Designing a minibinder for a Rap1a immunity protein domain

The starting minibinder covers a patch of helices and loops near the C-terminus of its target, a Rap1a immunity protein domain-containing protein from Alphaproteobacteria. The patch mixes nonpolar side chains with polar groups and exposed backbone. All structures and outcomes here are computed, with no experiment behind them.

Target sequence: MPVSPHLPRALLFGAALIATSALPGHAQPAPPENWPAIKCERYTKAYGEALSKLGRKGLSPDFLDAHQAFLASGCSIKGEVCPRSAEELNLANVMVVMGMNQGMASTFMPFACPKR

Starting binder: SEVEDRLTELLRRGELDRAAALARRNPRVAERFARRLARRNGGSVSISRFPERNAYVVTFDRGDRVYPLLIDPDDLGLIAIYAFQLYLGDRALQ

This is the structural model for those sequences.
């Protein structure tokens, strides 16, 4: 039945964080050779859960499409997801906090806006 | 300052839990640290109130892009870790 990869830790951080460690230690052993793919899988799962919990209200098509493109690229196209609305900022916050708590660098997360 | 030097040391050694604890105890120092990192790397940091709840919008300008971060007031010190990774992490990850 459910062999879940425990990405819910990120979704509980805002309401009730299961893991109390603020940041996974960078002193951990070298990551596995497929760490980029594992990161993207965990991030993708956490994003789906955050979206389900927070809903789509206030999330623009541009934001959602850009985030989907990030995921479809295997989490490699960064700096193209610009949160502008309050709801977009809140979703981005949930994802950034989750990612940093799982040892993802701040530069892994795709959230950035162009300078006009 | 002594706290900013301690933050730099901890962050460069990857002692993120200790750096976060120190930054949380010293949010004004963490803000000054982040602004200094930004300035030395061609960017800037602005902080404003989030209108929808008790939180801050921290906007990191890295010269090429702007990175908005929503953060709770009790966690404001974490901007030091975020800034370190944003402004110095790319150079370290060459």
């Amino acid at each position: 039945m459910p062999v879940s990869p425990h990405l819910p830790r990120a979704l509980l951080f805002g309401a009730a964080l299961i893991a109390t460690s603020a940041l996974p230690g960078h002193a951990q052993p070298a990551p596995p050779e497929n760490w980029p793919a594992i990161k993207c899988e965990r991030y993708t799962k956490a994003y789906g859960e955050a979206l389900s919990k927070l809903g789509r209200k206030g999330l623009s098509p541009d934001f959602l499409d850009a985030h989907q493109a990030f995921l479809a690229s295997g989490c490699s196209i960064k700096g193209e997801v610009c949160p502008r609305s309050a709801e977009e900022l809140n979703l981005a916050n949930v994802m950034v906090v989750m990612g940093m708590n799982q040892g993802m660098a701040s530069t892994f997360m795709p959230f950035a806006c162009p300078k006009r | 300052s002594e706290v900013e030097d301690r933050l730099t040391e901890l962050l460069r050694r990857g002692e993120l839990d200790r750096a976060a604890a120190l930054a949380r105890r010293n949010p004004r120092v963490a803000e000054r640290f982040a602004r200094r990192l930004a300035r030395r790397n061609g960017g800037s940091v602005s902080i404003s109130r989030f209108p929808e709840r008790n939180a801050y919008v921290v906007t990191f300008d890295r010269g090429d892009r702007v990175y908005p971060l929503l953060i709770d007031p009790d966690d404001l010190g974490l901007i030091a870790i975020y800034a370190f990774q944003l402004y110095l992490g790319d150079r370290a990850l060459q």

Each step mutates the baseline, the best binder so far, which changes only when a variant beats it.

1. Would swapping in Leu86Ala and Leu93Phe be an upgrade? No, a large predicted downgrade. In helix 4, Leu86 grazes target Ser106 and Thr107, and alanine only Ser106. Loop position 93 has no steady contact either way. The binder shifts, gaining some contacts but losing Arg53's hydrogen bond to target Asn90, which may contribute.

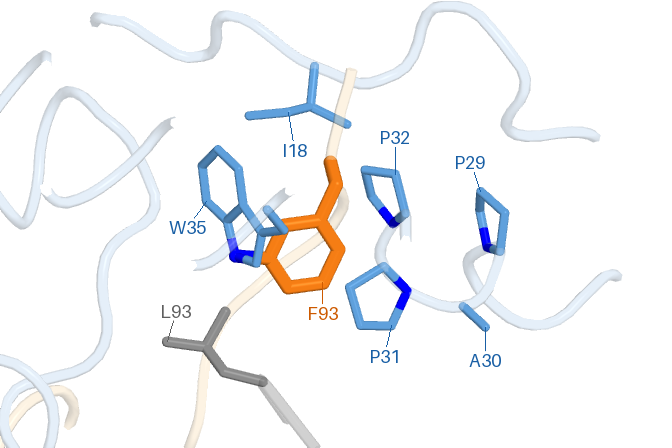
Leu93Phe near target Pro29, Pro31 and Trp35, with the old side chain gray, the new one orange and target residues blue. Only one of the repeated predictions is pictured each time, with dashes for its possible hydrogen bonds; the description keeps to bonds found in a majority of the models.

2. How does the Val66Ile, Tyr67Met variant compare with the baseline? It is predicted to bind far more weakly. In strand 3, Ile66 keeps the backbone hydrogen bond to target Cys113 and adds packing there. Flexible Met67 loses the ring's contact with target Ala112, possibly unsettling the strand, and the binder moves.

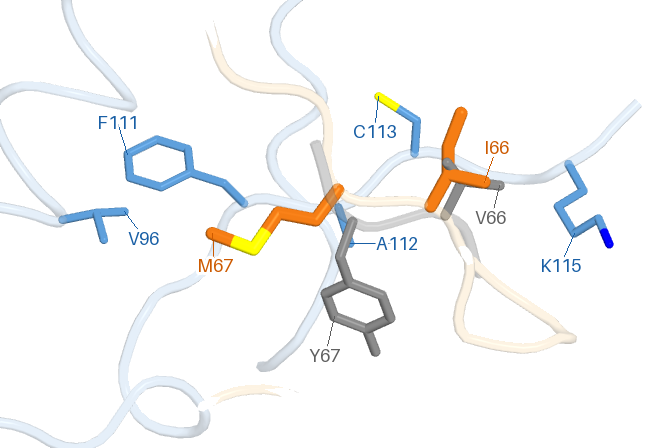
Val66Ile and Tyr67Met beside target Phe111, Ala112 and Cys113.

3. Do Asp17Asn and Tyr82Glu improve binding? No, predicted binding is worse. Asn17, in helix 2, merely brushes target Arg9 and Ala10. In helix 4, Tyr82 lies against target Val96 and Ser106, whereas glutamate only hydrogen-bonds to Ser106. A charged group is probably a poor replacement for a ring beside valine.

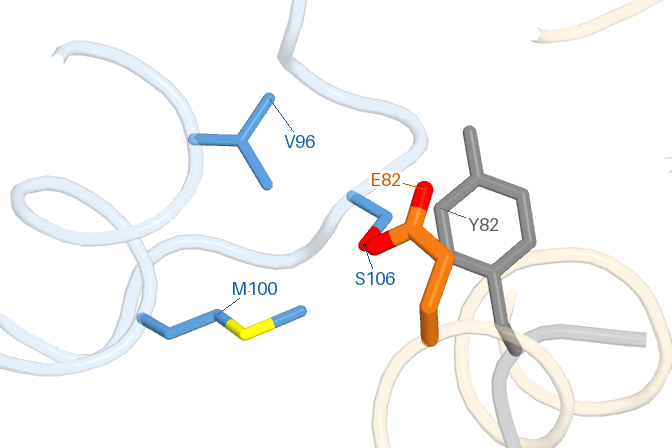
Tyr82Glu with target Val96, Met100 and Ser106.

4. Is binding tighter, looser or the same with Arg24Val and Tyr82Leu? Looser, the prediction says. Position 24, in helix 2, has no steady contact before or after. Leu82 meets target Met100 instead of Val96 and Ser106 as the binder shifts. Together with step 3, this suggests that tyrosine's broad ring matters.

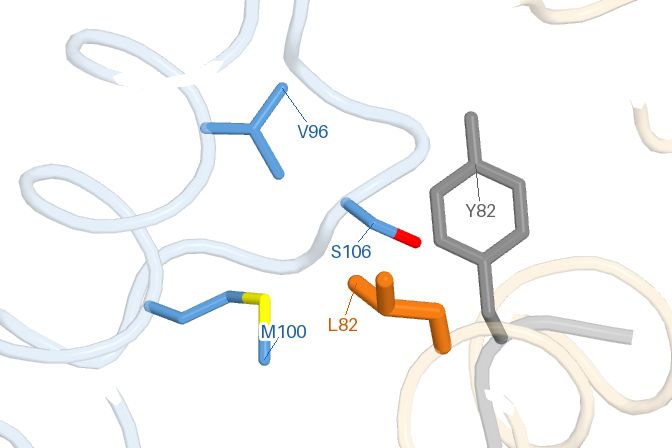
Tyr82Leu with target Val96, Met100 and Ser106.

5. Do Glu52Ala and Arg65Ile disrupt association? Yes, severely in the model. Both sit in loops. Ala52 leaves target Ala86, and Ile65 gives up arginine's salt bridge to target Glu80 and hydrogen bond to the Gly79 backbone. Isoleucine can form neither, a plausible cost, though the shifted binder gains a backbone bond from Asp64 to target Lys115.

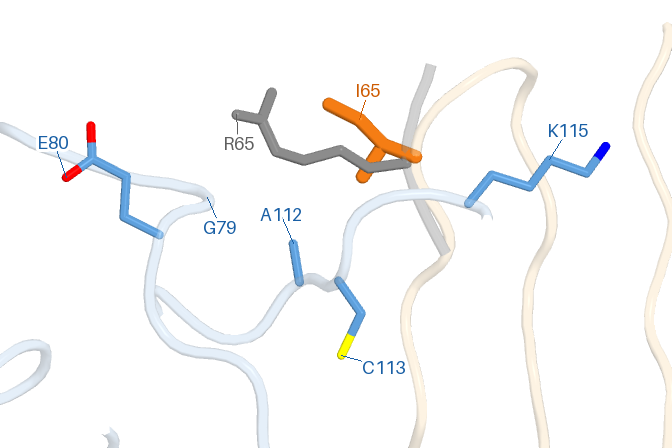
Arg65Ile with target Gly79, Glu80 and Ala112.

6. Would Phe50Asp, Glu52Asp, Arg65Glu and Leu93Ala be an upgrade? No, a steep predicted downgrade. Loop position 50 loses target Ala86 and Leu89, position 52 loses Ala86, and position 93 still lacks steady contact. In the altered pose, Glu65 pairs with target Lys78 but sits near Glu80, where repulsion may add to the damage.

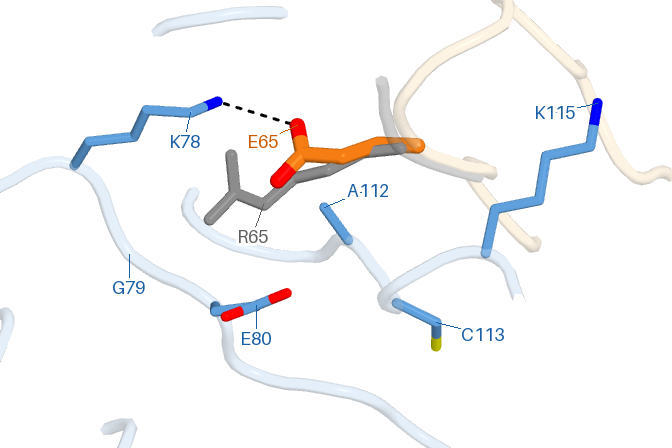
Arg65Glu with target Lys78, Gly79 and Glu80.

7. How does the Asp61His, Leu70Asn variant compare? Its predicted binding is far weaker, with no reliable placement on the target. In the baseline, Asp61 of strand 2 forms a salt bridge with target Lys115, and Leu70 of strand 3 rests against target Asn90 and Asn93. Losing either the negative charge or the nonpolar bulk could be responsible.

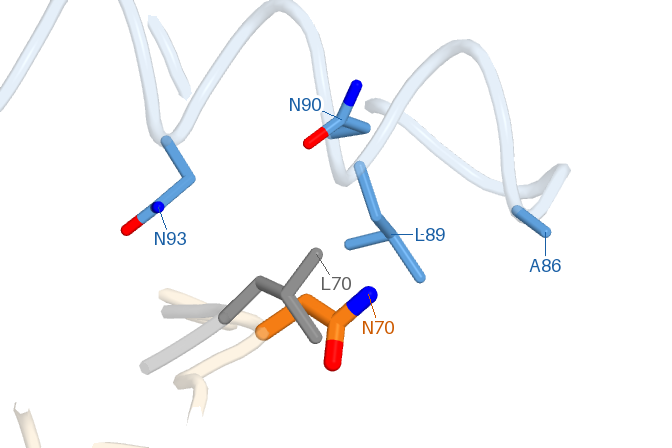
Leu70Asn with target Leu89, Asn90 and Asn93.

8. Do Gly63Tyr, Val66Ser, Tyr67Phe and Gln85Ala improve binding? No, predicted binding is much worse, and the binder's position is uncertain. The mutations alter a loop glycine near target Lys115, the strand along target Ala112 and Cys113, and the helix 4 amide bonded to target Ser106's backbone. Their effects cannot be separated.

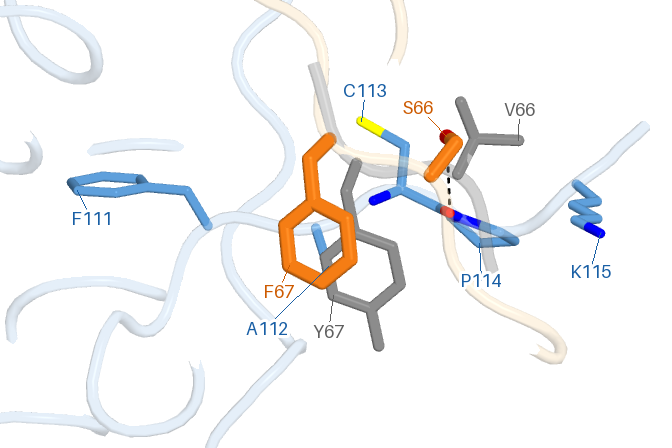
Val66Ser and Tyr67Phe beside target Ala112, Cys113 and Lys115.

9. Is binding tighter, looser or the same with Tyr67Glu and Leu93Ile? Much looser, as modelled. Glu67 still touches target Ala112, position 93 remains without a steady partner, and new contacts appear elsewhere. The contacts do not explain the drop, although a charge beside alanine may be unfavorable.

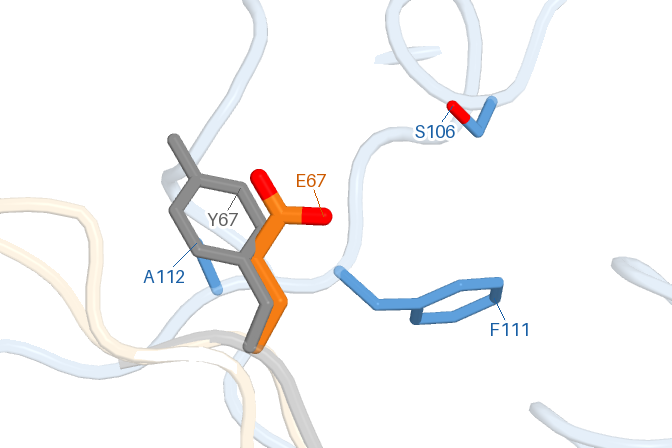
Tyr67Glu with target Ser106, Phe111 and Ala112.

10. Do Val29Ala and Ala92Lys disrupt association? No, they are predicted to promote it, and this variant becomes the baseline. Neither position 29 in helix 3 nor loop position 92 steadily touches the target. Tyr82's backbone gains a hydrogen bond to target Ser106, so the benefit may be indirect.

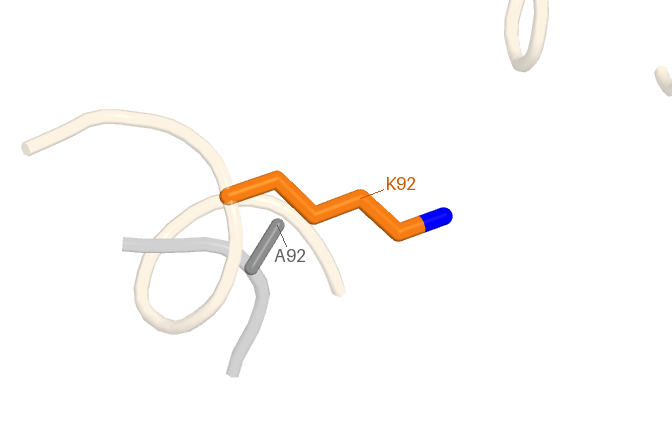
Ala92Lys, with no target residue close enough to draw.

11. Would Glu31Leu, Leu37Ile, Phe50Ser and Asn54Asp be an upgrade? Yes, a predicted upgrade, and all four carry forward. Positions 31 and 37 in helix 3 and loop position 54 have no steady target contact. Ser50 gives up phenylalanine's packing on target Ala86, so that contact seems dispensable. The binder shifts and Leu78 meets target Val97, but no single mutation can take the credit.

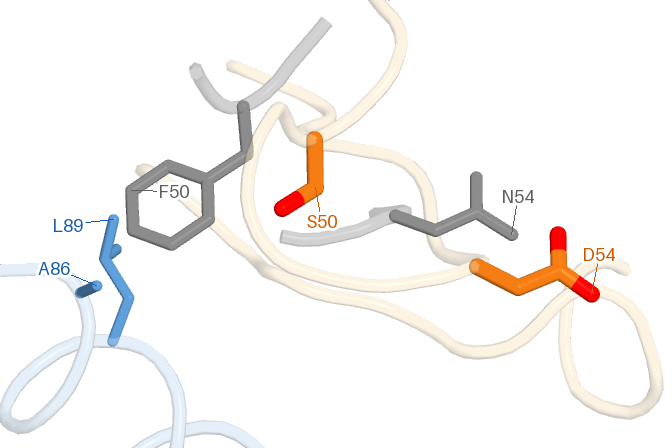
Phe50Ser and Asn54Asp near target Ala86 and Leu89.

12. How does the Ile79Leu, Gln85Ala variant compare? It is expected to bind far more weakly, and no dependable pose emerges. Ile79, in helix 4, has no steady contact, while Gln85 lies against target Ala105 and hydrogen-bonds to the Ser106 backbone. Alanine lacks that reach and amide, making it the likelier cause.

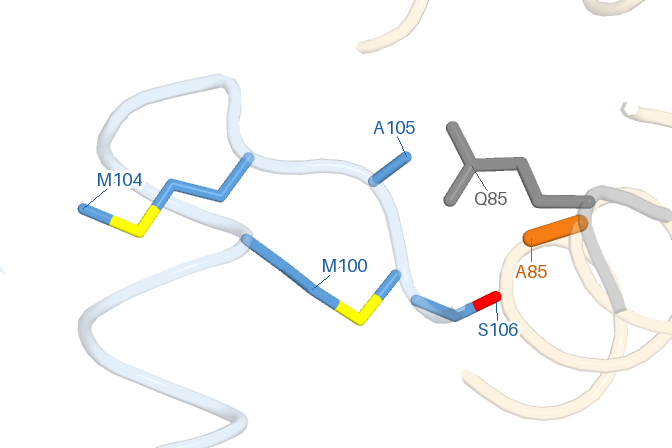
Gln85Ala with target Met104, Ala105 and Ser106.

13. Do Ile79Val and Arg91Pro improve binding? Yes, predicted binding goes up, and both join the baseline. Neither position steadily contacts the target before or after, and Leu78 leaves target Val97 as the binder shifts. Proline might stiffen its loop, but the contacts offer no explanation.

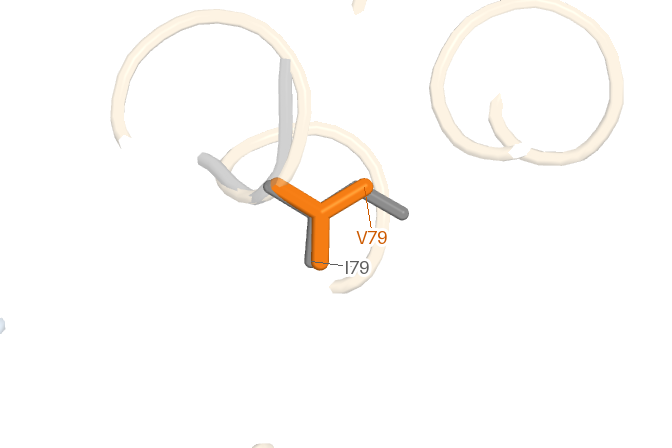
Ile79Val, with no target residue near enough to show.

14. Is binding tighter, looser or the same with Glu52Asp, Asp61Glu, Gly63Tyr and Leu86Tyr? Far looser by prediction, with no trustworthy pose. The original residues meet target Ala86, Lys115 and Ser106. Both acidic swaps keep their charge but change their reach, and the tyrosines add bulk, so a poorer fit is plausible.

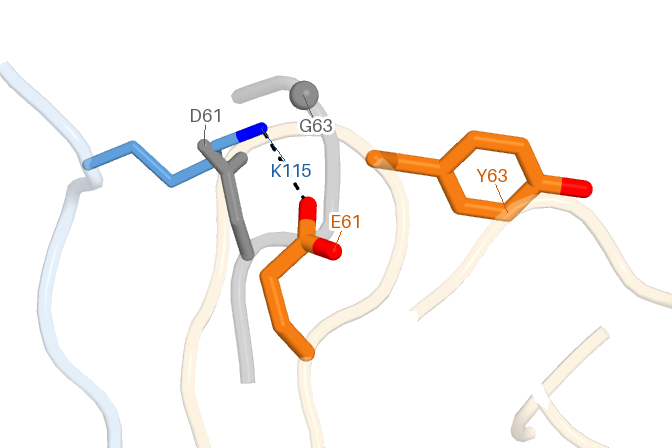
Asp61Glu and Gly63Tyr near target Lys115.

15. Do Arg65Lys and Pro68Val disrupt association? Yes, strongly in the prediction. Lys65 retains arginine's contacts with target Gly79, Glu80 and Ala112. In strand 3, Pro68 nestles against target Pro83, Leu89 and Cys113, but valine keeps only Leu89. The binder also slips off target Met100. Losing proline's compact ring is the likelier problem.

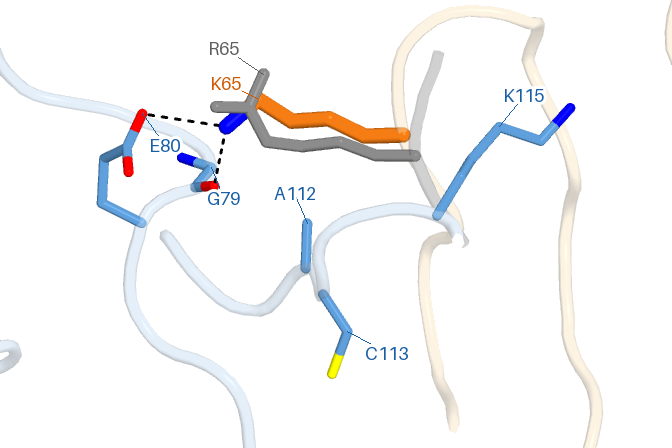
Arg65Lys with target Gly79, Glu80 and Ala112.

16. Would Leu69Met and Gln85Val be an upgrade? No, a large predicted downgrade. Position 69 in strand 3 keeps its contact with target Val96. Val85 touches target Ser106 and bonds to it through its own backbone, but loses Ala105 and glutamine's side-chain bond. That loss may matter, as may the shift that separates Arg53 from target Asn90.

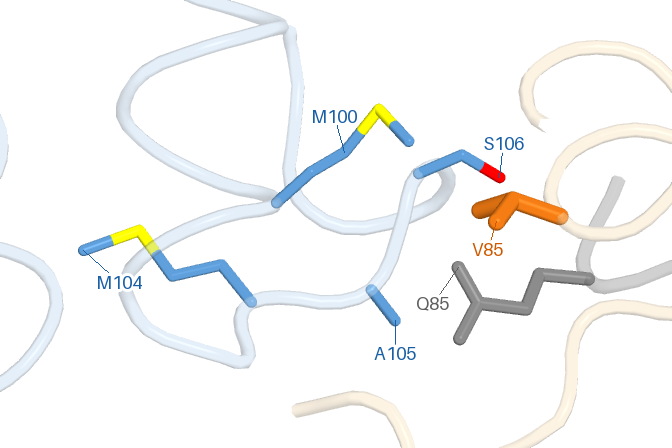
Gln85Val with target Met104, Ala105 and Ser106.

17. How does the Leu16Phe, Leu70Asp, Ile71Val, Gln85Tyr variant compare? Predicted binding is far weaker, and the binder cannot be placed with confidence. Leu16 and Ile71 only skim target Gln28 and Asn93, respectively. The likelier costs are putting a charge where Leu70 meets target Leu89, Asn90 and Asn93, and replacing Gln85's amide with a bulky ring.

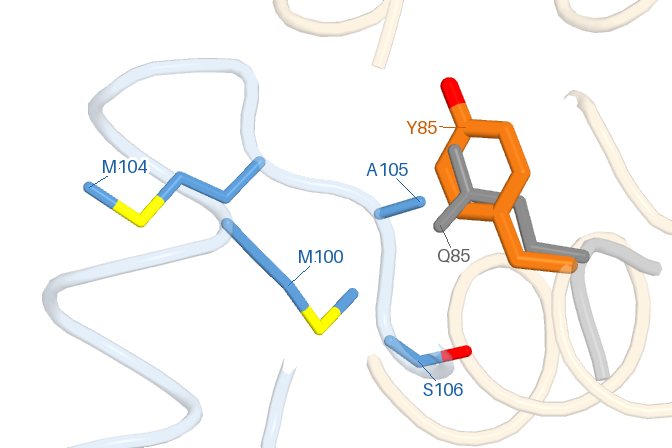
Gln85Tyr with target Met100, Ala105 and Ser106.

The best design comes from step 13 and carries Val29Ala, Glu31Leu, Leu37Ile, Phe50Ser, Asn54Asp, Ile79Val, Arg91Pro and Ala92Lys. Its interface is modelled with confidence, and its predicted binding is far better than the starting binder's.

Final binder: SEVEDRLTELLRRGELDRAAALARRNPRAALRFARRIARRNGGSVSISRSPERDAYVVTFDRGDRVYPLLIDPDDLGLVAIYAFQLYLGDPKLQ

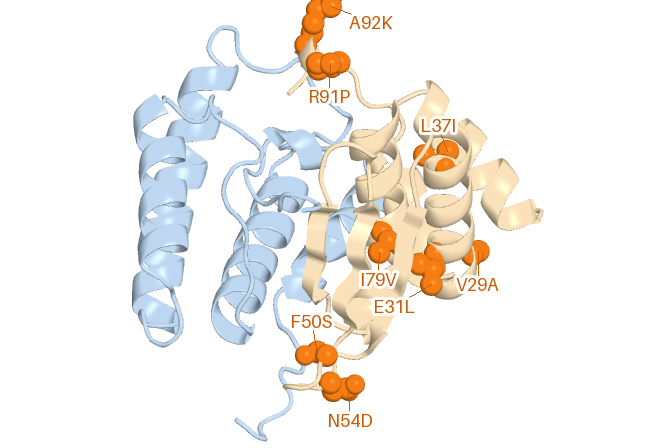
The final complex, with the target pale blue, the binder pale orange and the side chains that differ from the start as orange spheres.

What does this target want from a binder? The predictions favor a strand in which Val66 pairs with the backbone of target Cys113, Tyr67 covers Ala112, compact Pro68 fits against Pro83 and Leu89, and nonpolar Leu69 and Leu70 cover Val96 and the Leu89 to Asn93 stretch. Around it, they favor acidic Asp61 at target Lys115, basic Arg65 at Glu80 and a hydrogen bond from Arg53 to Asn90. In helix 4, they favor aromatic Tyr82 against target Val96, Met100 and Ser106, Gln85's amide at the Ser106 backbone, and nonpolar Leu78 and Ile81 on Met100.

The predictions argue against acids at binder positions 65, 67, 70 and 82, and against replacing Pro68 or Gln85, though mutations always come in groups, so each assignment is an inference. The predicted gains come from mutating positions with little or no target contact while preserving the central interface.